The target is a bacterial thioesterase family protein.

Target sequence: MTKTIEDTGEFAGWTTWKDEPFEFESAGPFYFRVDEEGAVAAFRVQRKHMNAGGVVHGGCLMTFADFSLFAIGHEAMEGAYGVTVAFNAEFISGALEGERLEARGDVLRKGGSLSFIRGIISGEDGRPVMNFSGTIKKRKQS

Starting minibinder: SVRRFRVFAPSPDGAGRAMERAYAVVGRVADDPEVRDSRISVKFVMHENDDGSVTVTVYIYVEPRS

Predicted starting complex, target first:
């Protein structure tokens, strides 16, 4: 995946992957960085992320969780292109327009081509929004 | 209750599009007023078929909270 460092705004200095059209152009952009606690993914909820019921759309949360698998597992991927081959999630609470959502987690195991990852999306007050897990697989660059 | 569906992509390159379609369906379920207050969980299983196509099976579990 091609890294791009954000130049301006709330996420200045954070990384995004602009070569992911669905994640970047439709649901995102989403961002991640590495701090003393490890990888953290984040975005600020905008109107485009909202559902008709006034909370963040379930599809947006799932797309952000998918992005977060690759952020949490970025060292395990070693710069390779990857795909999600399994994904599980529980919708715990909603999030509101204007809220910053963050995801953190762990690489539970790194195999040859597979990495097993879990994480939690949290709201600004630390409440869990979504619990998720997934398996990502390295793929040959085309 | 459980809802099940499959999404199909003609090749592994289309797997992202299949996931996008699956996310849209889950979004419609999560938006439904009848289930909005329910506990919702999902499971996705991706399978590459022998002909190179990809099937994503999606399970949506909806359990009432009240």
């Amino acid at each position: 995946m091609t890294k791009t460092i954000e130049d301006t705004g709330e996420f200045a200095g954070w990384t995004t992957w602009k070569d992911e059209p669905f994640e970047f152009e439709s649901a995102g952009p989403f961002y991640f960085r590495v701090d003393e606690e490890g990888a953290v993914a984040a975005f600020r909820v905008q109107r485009k992320h909202m559902n008709a019921g006034g909370v963040v759309h379930g599809g947006c949360l799932m797309t952000f969780a998918d992005f977060s698998l690759f952020a949490i597992g970025h060292e395990a991927m070693e710069g390779a292109y990857g795909v999600t081959v399994a994904f599980n999630a529980e919708f715990i609470s909603g999030a509101l327009e204007g809220e910053r959502l963050e995801a953190r987690g762990d690489v539970l195991r790194k195999g040859g081509s597979l990495s097993f990852i879990r994480g939690i999306i949290s709201g600004e007050d630390g409440r869990p929004v979504m619990n998720f897990s997934g398996t990502i697989k390295k793929r040959k660059q085309s | 209750s459980v809802r099940r569906f499959r999404v199909f992509a003609p090749s592994p390159d289309g797997a992202g599009r299949a996931m996008e379609r699956a996310y849209a369906v889950v979004g419609r379920v999560a938006d439904d007023p009848e289930v909005r207050d329910s506990r919702i969980s999902v499971k996705f299983v991706m399978h590459e078929n022998d002909d190179g196509s990809v099937t994503v099976t999606v399970y949506i579990y909806v359990e009432p909270r009240s």

Every structure here, and every effect on binding, came from computation rather than experiment.

The first trial made the swap A30R in the binder's first helix. What A30 touched was unknown, because the starting design had no reliably predicted position on the target. The swap was predicted to weaken binding, and the starting design remained the incumbent, the best so far. The variant had no reliable placement either. Arginine is far longer than alanine and carries a charge, so it may have been hard to accommodate.

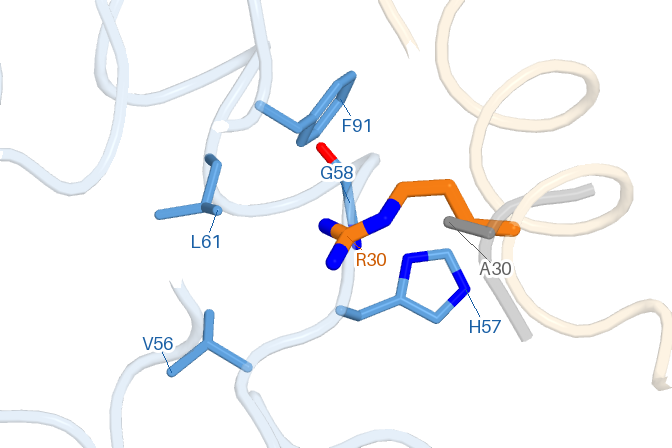
A30R is shown near target H57, G58 and F91, with the old side chain in gray, the new one in orange and target residues in blue. Only one of the repeated predictions is pictured each time, with dashes for its possible hydrogen bonds; the text follows the consensus of the predictions, so the two can differ.

Trial 2 tried V45K in the binder's second strand, where the valine had no established partner. Predicted binding stayed about the same, and the swap was not kept. The complex remained uncertain, with no sign that trading a small hydrophobic side chain for a flexible, positive one had supplied an anchor.

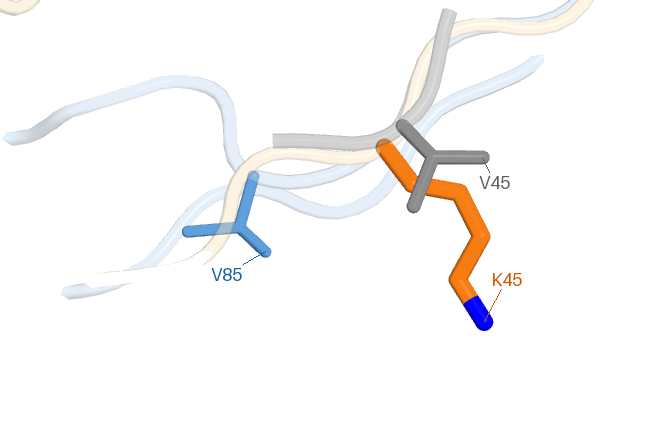
V45K is shown with target V85.

Trial 3 combined D31E/F44S, in the first helix and second strand respectively. Neither original residue had contacts that could be trusted. The pair left predicted binding essentially unchanged and was set aside. One swap lengthened an acid and the other replaced an aromatic ring with a small hydroxyl group, but the binder still lacked a definite position. Both could have been neutral, or their effects could have cancelled.

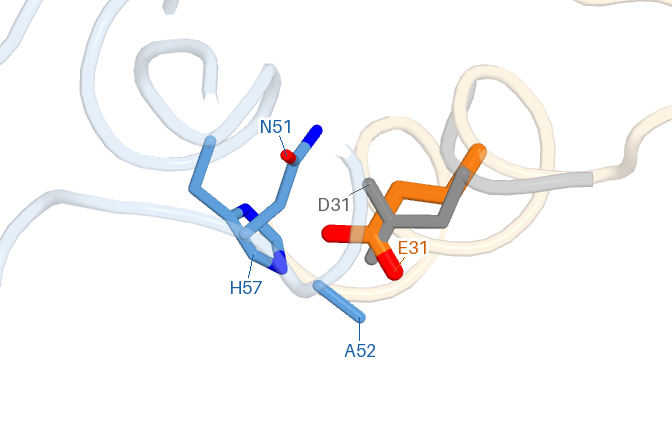
D31E is shown with target N51, A52 and H57.

In trial 4, M46R changed a second-strand methionine whose partners were likewise unknown. It made no appreciable difference to predicted binding, so the incumbent stood. Arginine keeps a long, flexible chain while adding a charged tip, but no dependable contacts emerged to show how either feature was used.

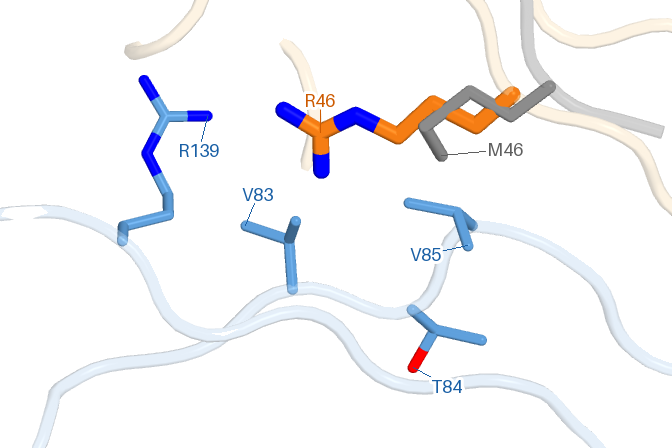
M46R is shown with target V83, T84, V85 and R139.

Trial 5 made I40E, earlier in the same strand, at an isoleucine with no assignable contacts. Binding was predicted to weaken, and the placement stayed unresolved. Isoleucine branches close to the backbone, which suits strands, and it buries readily. Glutamate is costly to bury, so the swap may have harmed either the fold or a potential binding surface.

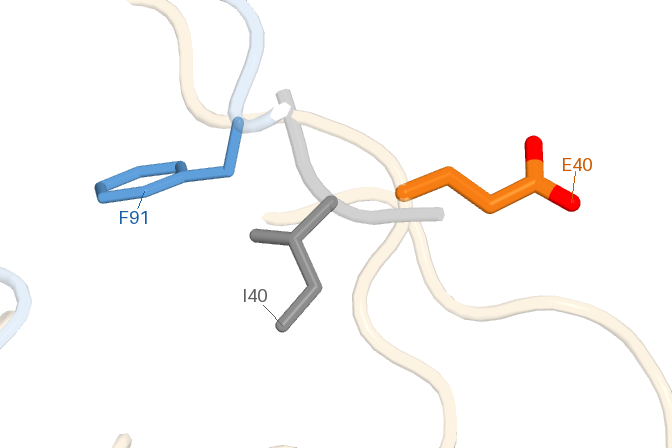
I40E is shown with target F91.

Trial 6 paired R36L, in a binder loop, with S41G in the second strand. Neither the arginine nor the serine had a known partner. Together the swaps were predicted to weaken binding, again without a credible complex. Glycine can loosen a strand, and leucine in a loop can leave a hydrophobic group exposed, but the trial could not separate those possibilities.

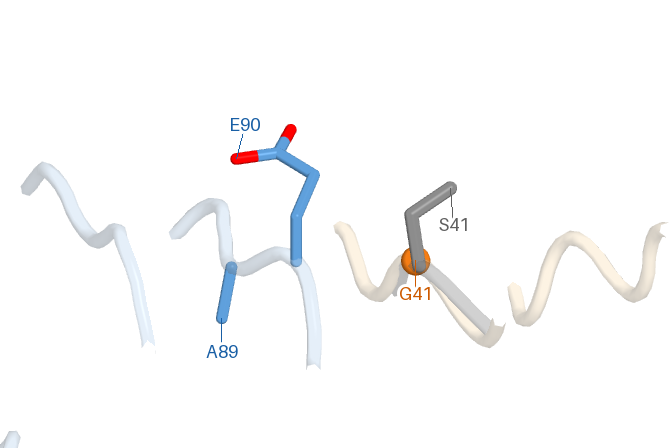
S41G is shown with target A89 and E90.

Trial 7 turned to the first helix with Y23Q. The incumbent's uncertain placement left the tyrosine's contacts undefined. Weaker binding was predicted, and the variant was no easier to place. Glutamine can form hydrogen bonds but offers much less nonpolar surface than tyrosine, which might have been the cost.

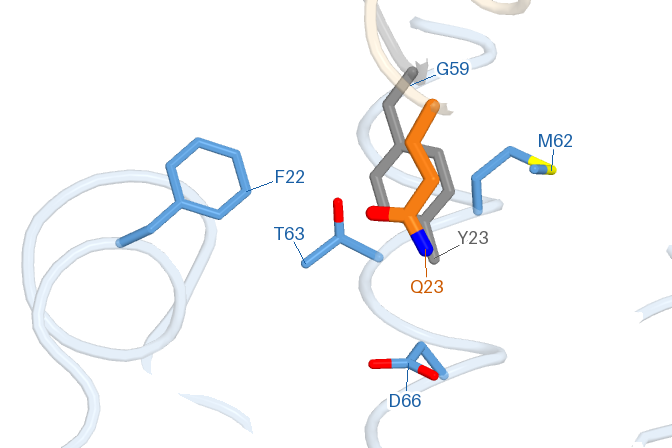
Y23Q is shown with target F22, M62 and D66.

In trial 8, Y23L/R65L changed that tyrosine along with a loop arginine near the binder's C-terminus, also without known contacts. This combination was predicted to weaken binding. No trustworthy interface appeared, so adding leucines was evidently not enough. The branched shape may have fitted position 23 poorly, though the loss could equally have come from R65L.

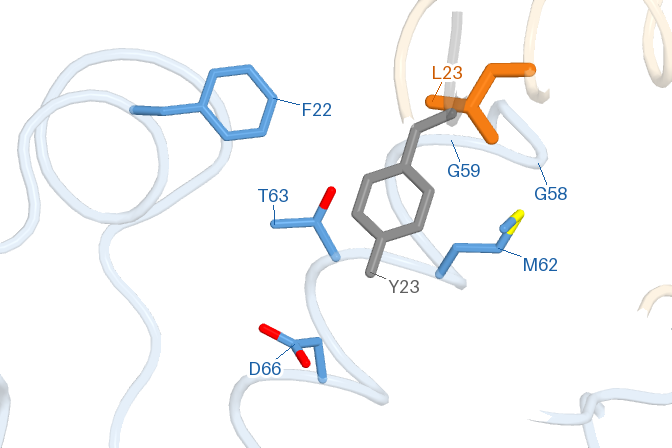
Y23L is shown with target F22, M62 and D66.

Trial 9 tested Y23D, replacing the same unplaced ring with a short acid. The prediction was for weaker binding, with the complex still ill defined. Aspartate is a poor helix former and gives up most of tyrosine's nonpolar surface. Taken with the glutamine result, this suggested that smaller polar side chains did not suit the position.

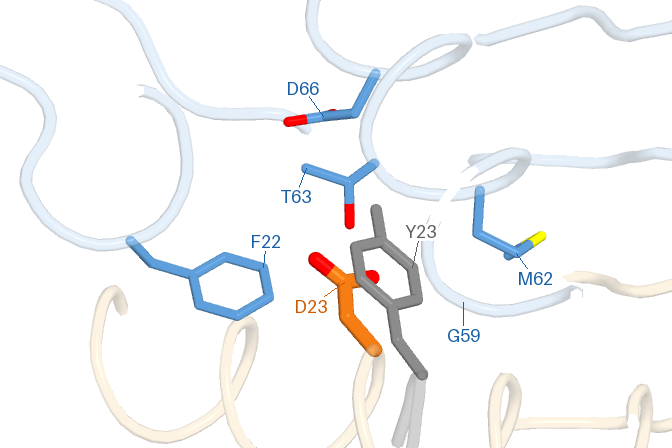
Y23D is shown with target F22, M62 and D66.

Trial 10 moved one turn along the helix to G27D, where the glycine had no identified neighbor on the target. The swap was predicted to weaken binding. The variant's position was too doubtful to explain why, although any replacement for glycine needs room, and a charged one also needs water or a polar partner.

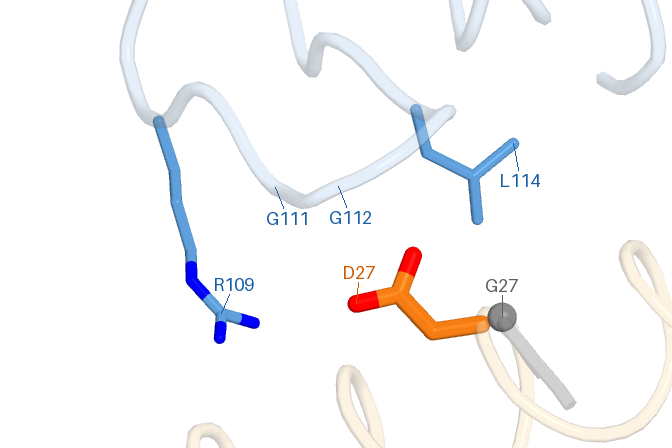
G27D is shown with target R109, G111, G112 and L114, with the old binder overlaid on the new pose.

Trial 11 put a longer, neutral side chain on the same glycine, still of unknown contacts, with G27Q. Predicted binding weakened, and no firm placement resulted. Glutamine normally suits a helix better than glycine and carries no charge, so a shortage of space was one plausible reading of both results at this position.

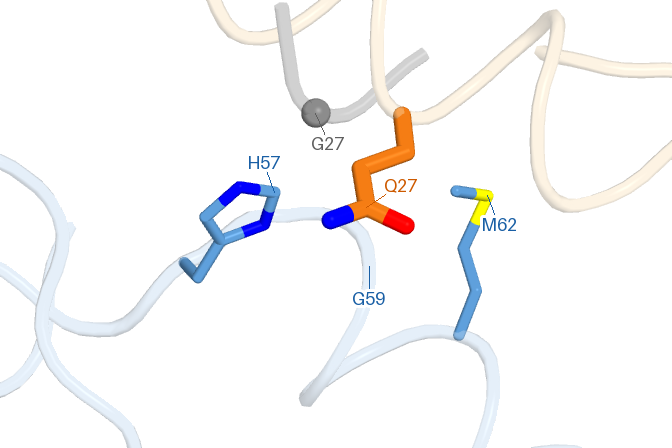
G27Q is shown with target H57, G59 and M62.

Trial 12 made D31Y a further turn along, at an aspartate with no established interactions. It was predicted to weaken binding and yielded no interpretable contacts. The ring may have been too bulky, or the acidic group it displaced may have been useful.

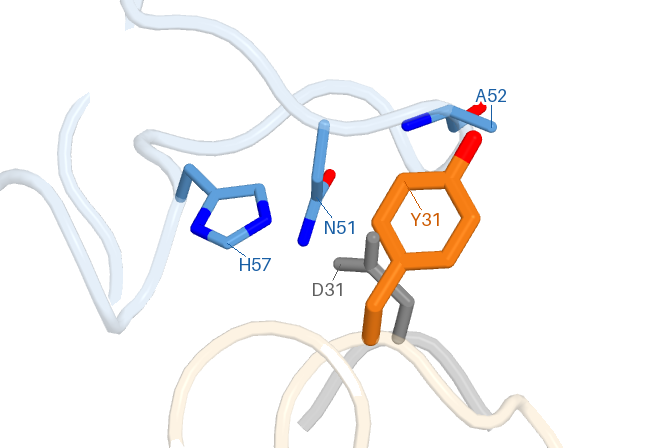
D31Y is shown with target N51, A52 and H57.

In trial 13, D31L replaced that aspartate, its partners still undefined, with a nonpolar side chain of similar shape. Binding was again predicted to weaken, and the complex remained uncertain. Both swaps that removed the acid had fared worse, whereas the pair containing D31E had been neutral. That pattern hinted that the carboxylate mattered.

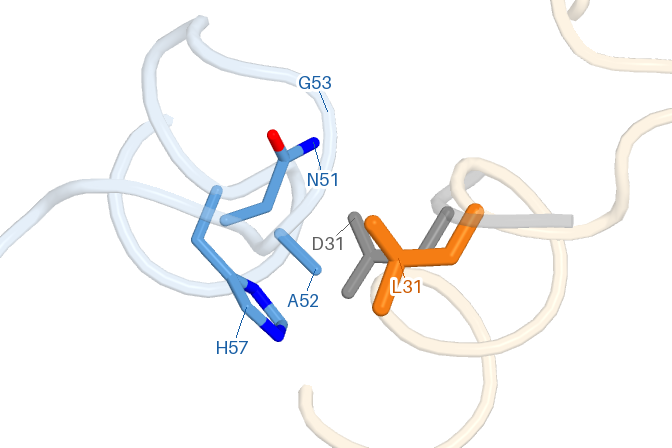
D31L is shown with target N51, A52, G53 and H57.

Trial 14 tried S41Y in the second strand, where nothing could be said about what the serine touched. The larger side chain was predicted to weaken binding. Tyrosine generally does well in strands, and with no reliable view of the interface the result went unexplained.

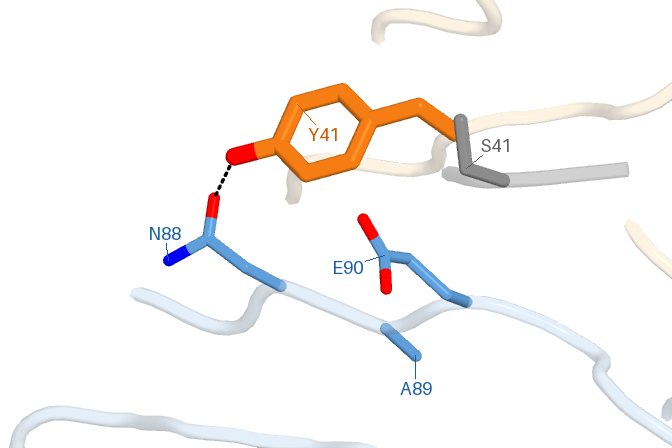
S41Y is shown with target N88, A89 and E90.

Trial 15 changed a valine in the first helix and another in the second strand, with V26Q/V42D. Neither had dependable target contacts. The pair was predicted to weaken binding and left the placement in doubt. Both swaps made a hydrophobic position polar, which could have disturbed packing, but neither could be blamed individually.

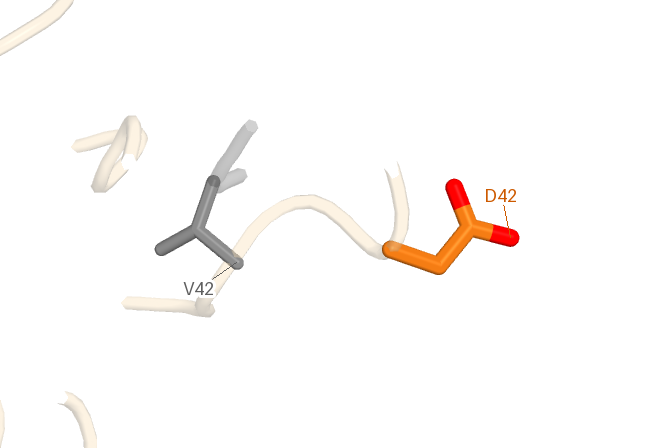
V42D is shown with the old binder overlaid on the new pose and no target residue close enough to draw.

Trial 16 joined P12E, at the start of the first helix, with V42E. The proline and valine both lacked known partners. Predicted binding was weaker, with no convincing complex, and the starting design remained the incumbent. Both variants with an acid at position 42 had lost ground, consistent with a need for a nonpolar residue there, although each carried a second swap.

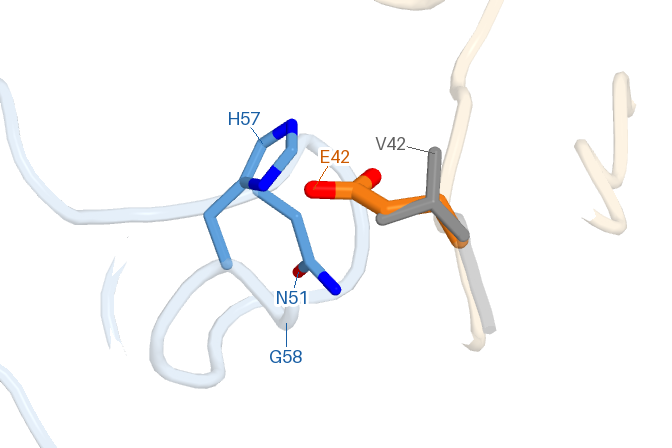
V42E is shown with target N51, H57 and G58, with the old binder overlaid on the new pose.

Trial 17 made F44L in the second strand, at a phenylalanine with no assignable contacts. The swap was predicted to strengthen binding greatly, and the variant became the incumbent. The binder now had a well-defined position, in which L44 packed against target F87 and formed a backbone-to-backbone hydrogen bond with it, as neighboring strands do in a sheet.

A leucine side chain cannot itself supply that bond. More likely, its smaller size let the two backbones approach while preserving hydrophobic contact. Serine, tried earlier alongside D31E, had brought no predicted gain, so removing the ring may have helped only when enough nonpolar surface remained.

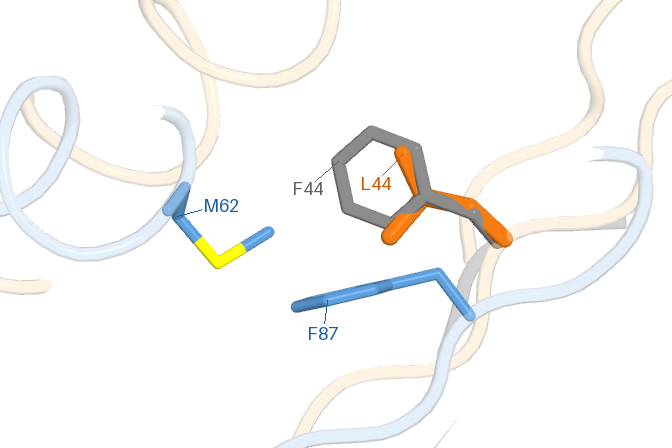
F44L is shown with target M62 and F87.

Trial 18 added E20R/V45Y to the new incumbent. In the first helix, binder E20 had rested against target F22, close to the like charge of target E23. In the second strand, binder V45 had only grazed target V85. The pair was predicted to strengthen binding, and both swaps were carried forward.

Binder R20 kept the contact with F22 and formed a salt bridge with the target's own E20, while Y45 packed against target A86. Reversing the charge plausibly turned repulsion into attraction near an acidic patch, and the tyrosine ring may have covered surface that valine could not reach. Either or both could have produced the gain. The earlier neutral result with V45K was a weak comparison, since it came from a design with no settled position.

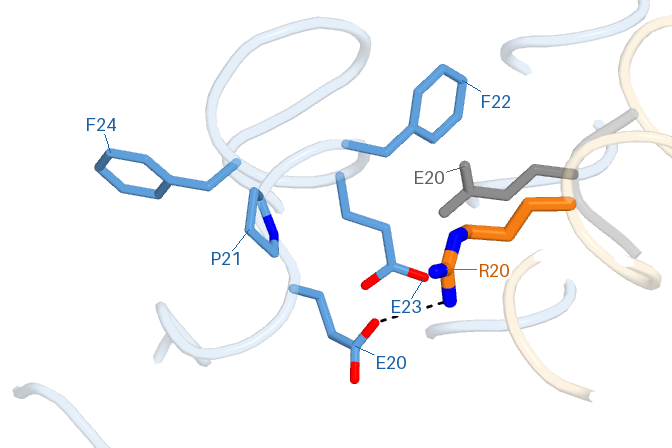
E20R is shown with target E20, F22 and E23.

Trial 19 made Y23M in the first helix. In the incumbent, Y23 had packed against target M62, D66 and F87 and hydrogen-bonded to D66. Binding was predicted to strengthen, and this variant became the incumbent.

M23 packed against the same residues without the hydrogen bond. Elsewhere, binder M19 gained contact with target V85, while binder R20 lost its packing on F22 and binder M46 lost its packing on V83. A flexible, unbranched side chain may have let the helix settle more comfortably while keeping the nonpolar contact that glutamine and aspartate would supply poorly. Leucine had been tested only with R65L and before F44L, so it was not a clean comparison. A swap could evidently give up a hydrogen bond and still improve the predicted interface as a whole.

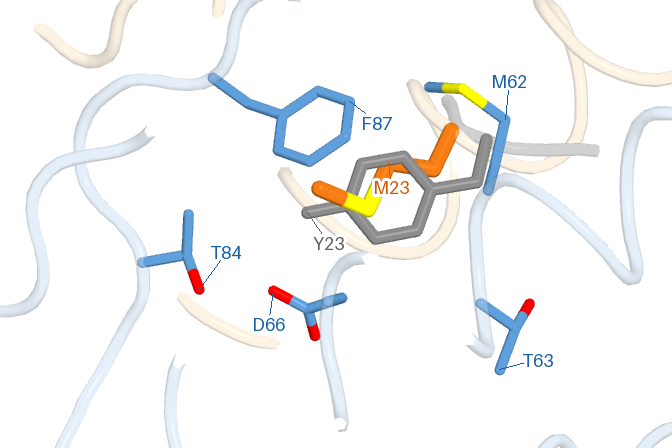
Y23M is shown with target M62, D66 and F87.

The best design overall carried E20R/Y23M/F44L/V45Y. It had a confidently modelled interface and was predicted to bind far more strongly than the starting design.

Final minibinder: SVRRFRVFAPSPDGAGRAMRRAMAVVGRVADDPEVRDSRISVKLYMHENDDGSVTVTVYIYVEPRS

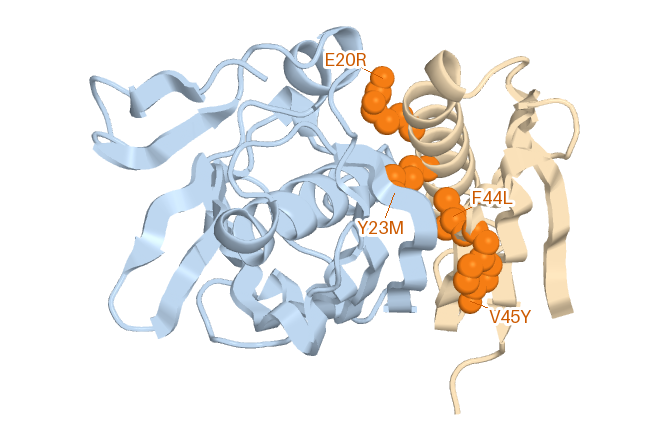
The whole final complex is shown with the target in pale blue, the binder in pale orange and the side chains that differ from the start as orange spheres.

Above all, the predictions favored a binder strand paired with the target strand running from V85 to F91. Binder I40, V42, L44 and M46 made backbone hydrogen bonds to target F91, A89, F87 and V85 respectively and packed against those residues, with V42 also reaching M62. Hydrophobic side chains suited these positions, and leucine at 44 gave the largest predicted gain. Between them, S41 lay against target E90 and Y45 against A86.

The binder's first helix supplied the other half of the interface. The predictions favored flexible, nonpolar methionine at 23, against target M62, D66 and F87, supported by M19 on T84 and V85, V26 on M62 and F91, and a small A30 on F91. Position 31 appeared to need a polar group such as an acid, since D31 hydrogen-bonded to target N51 and H57 and to the backbone of G58. Arginine at 20 suited the nearby acidic loop, but it was never tested alone and was not among the final design's main contacts.

The predictions argued against acids at binder positions 40 and 42, glutamine or aspartate at 23 and 27, arginine at 30, tyrosine at 41, and leucine or tyrosine at 31. Those warnings came from designs without a reliable placement, some with paired swaps, so they were more tentative. The favored binder kept its strand free to pair, offered well-sized nonpolar side chains around target M62, F87 and F91, and placed its charges where polar partners could meet them.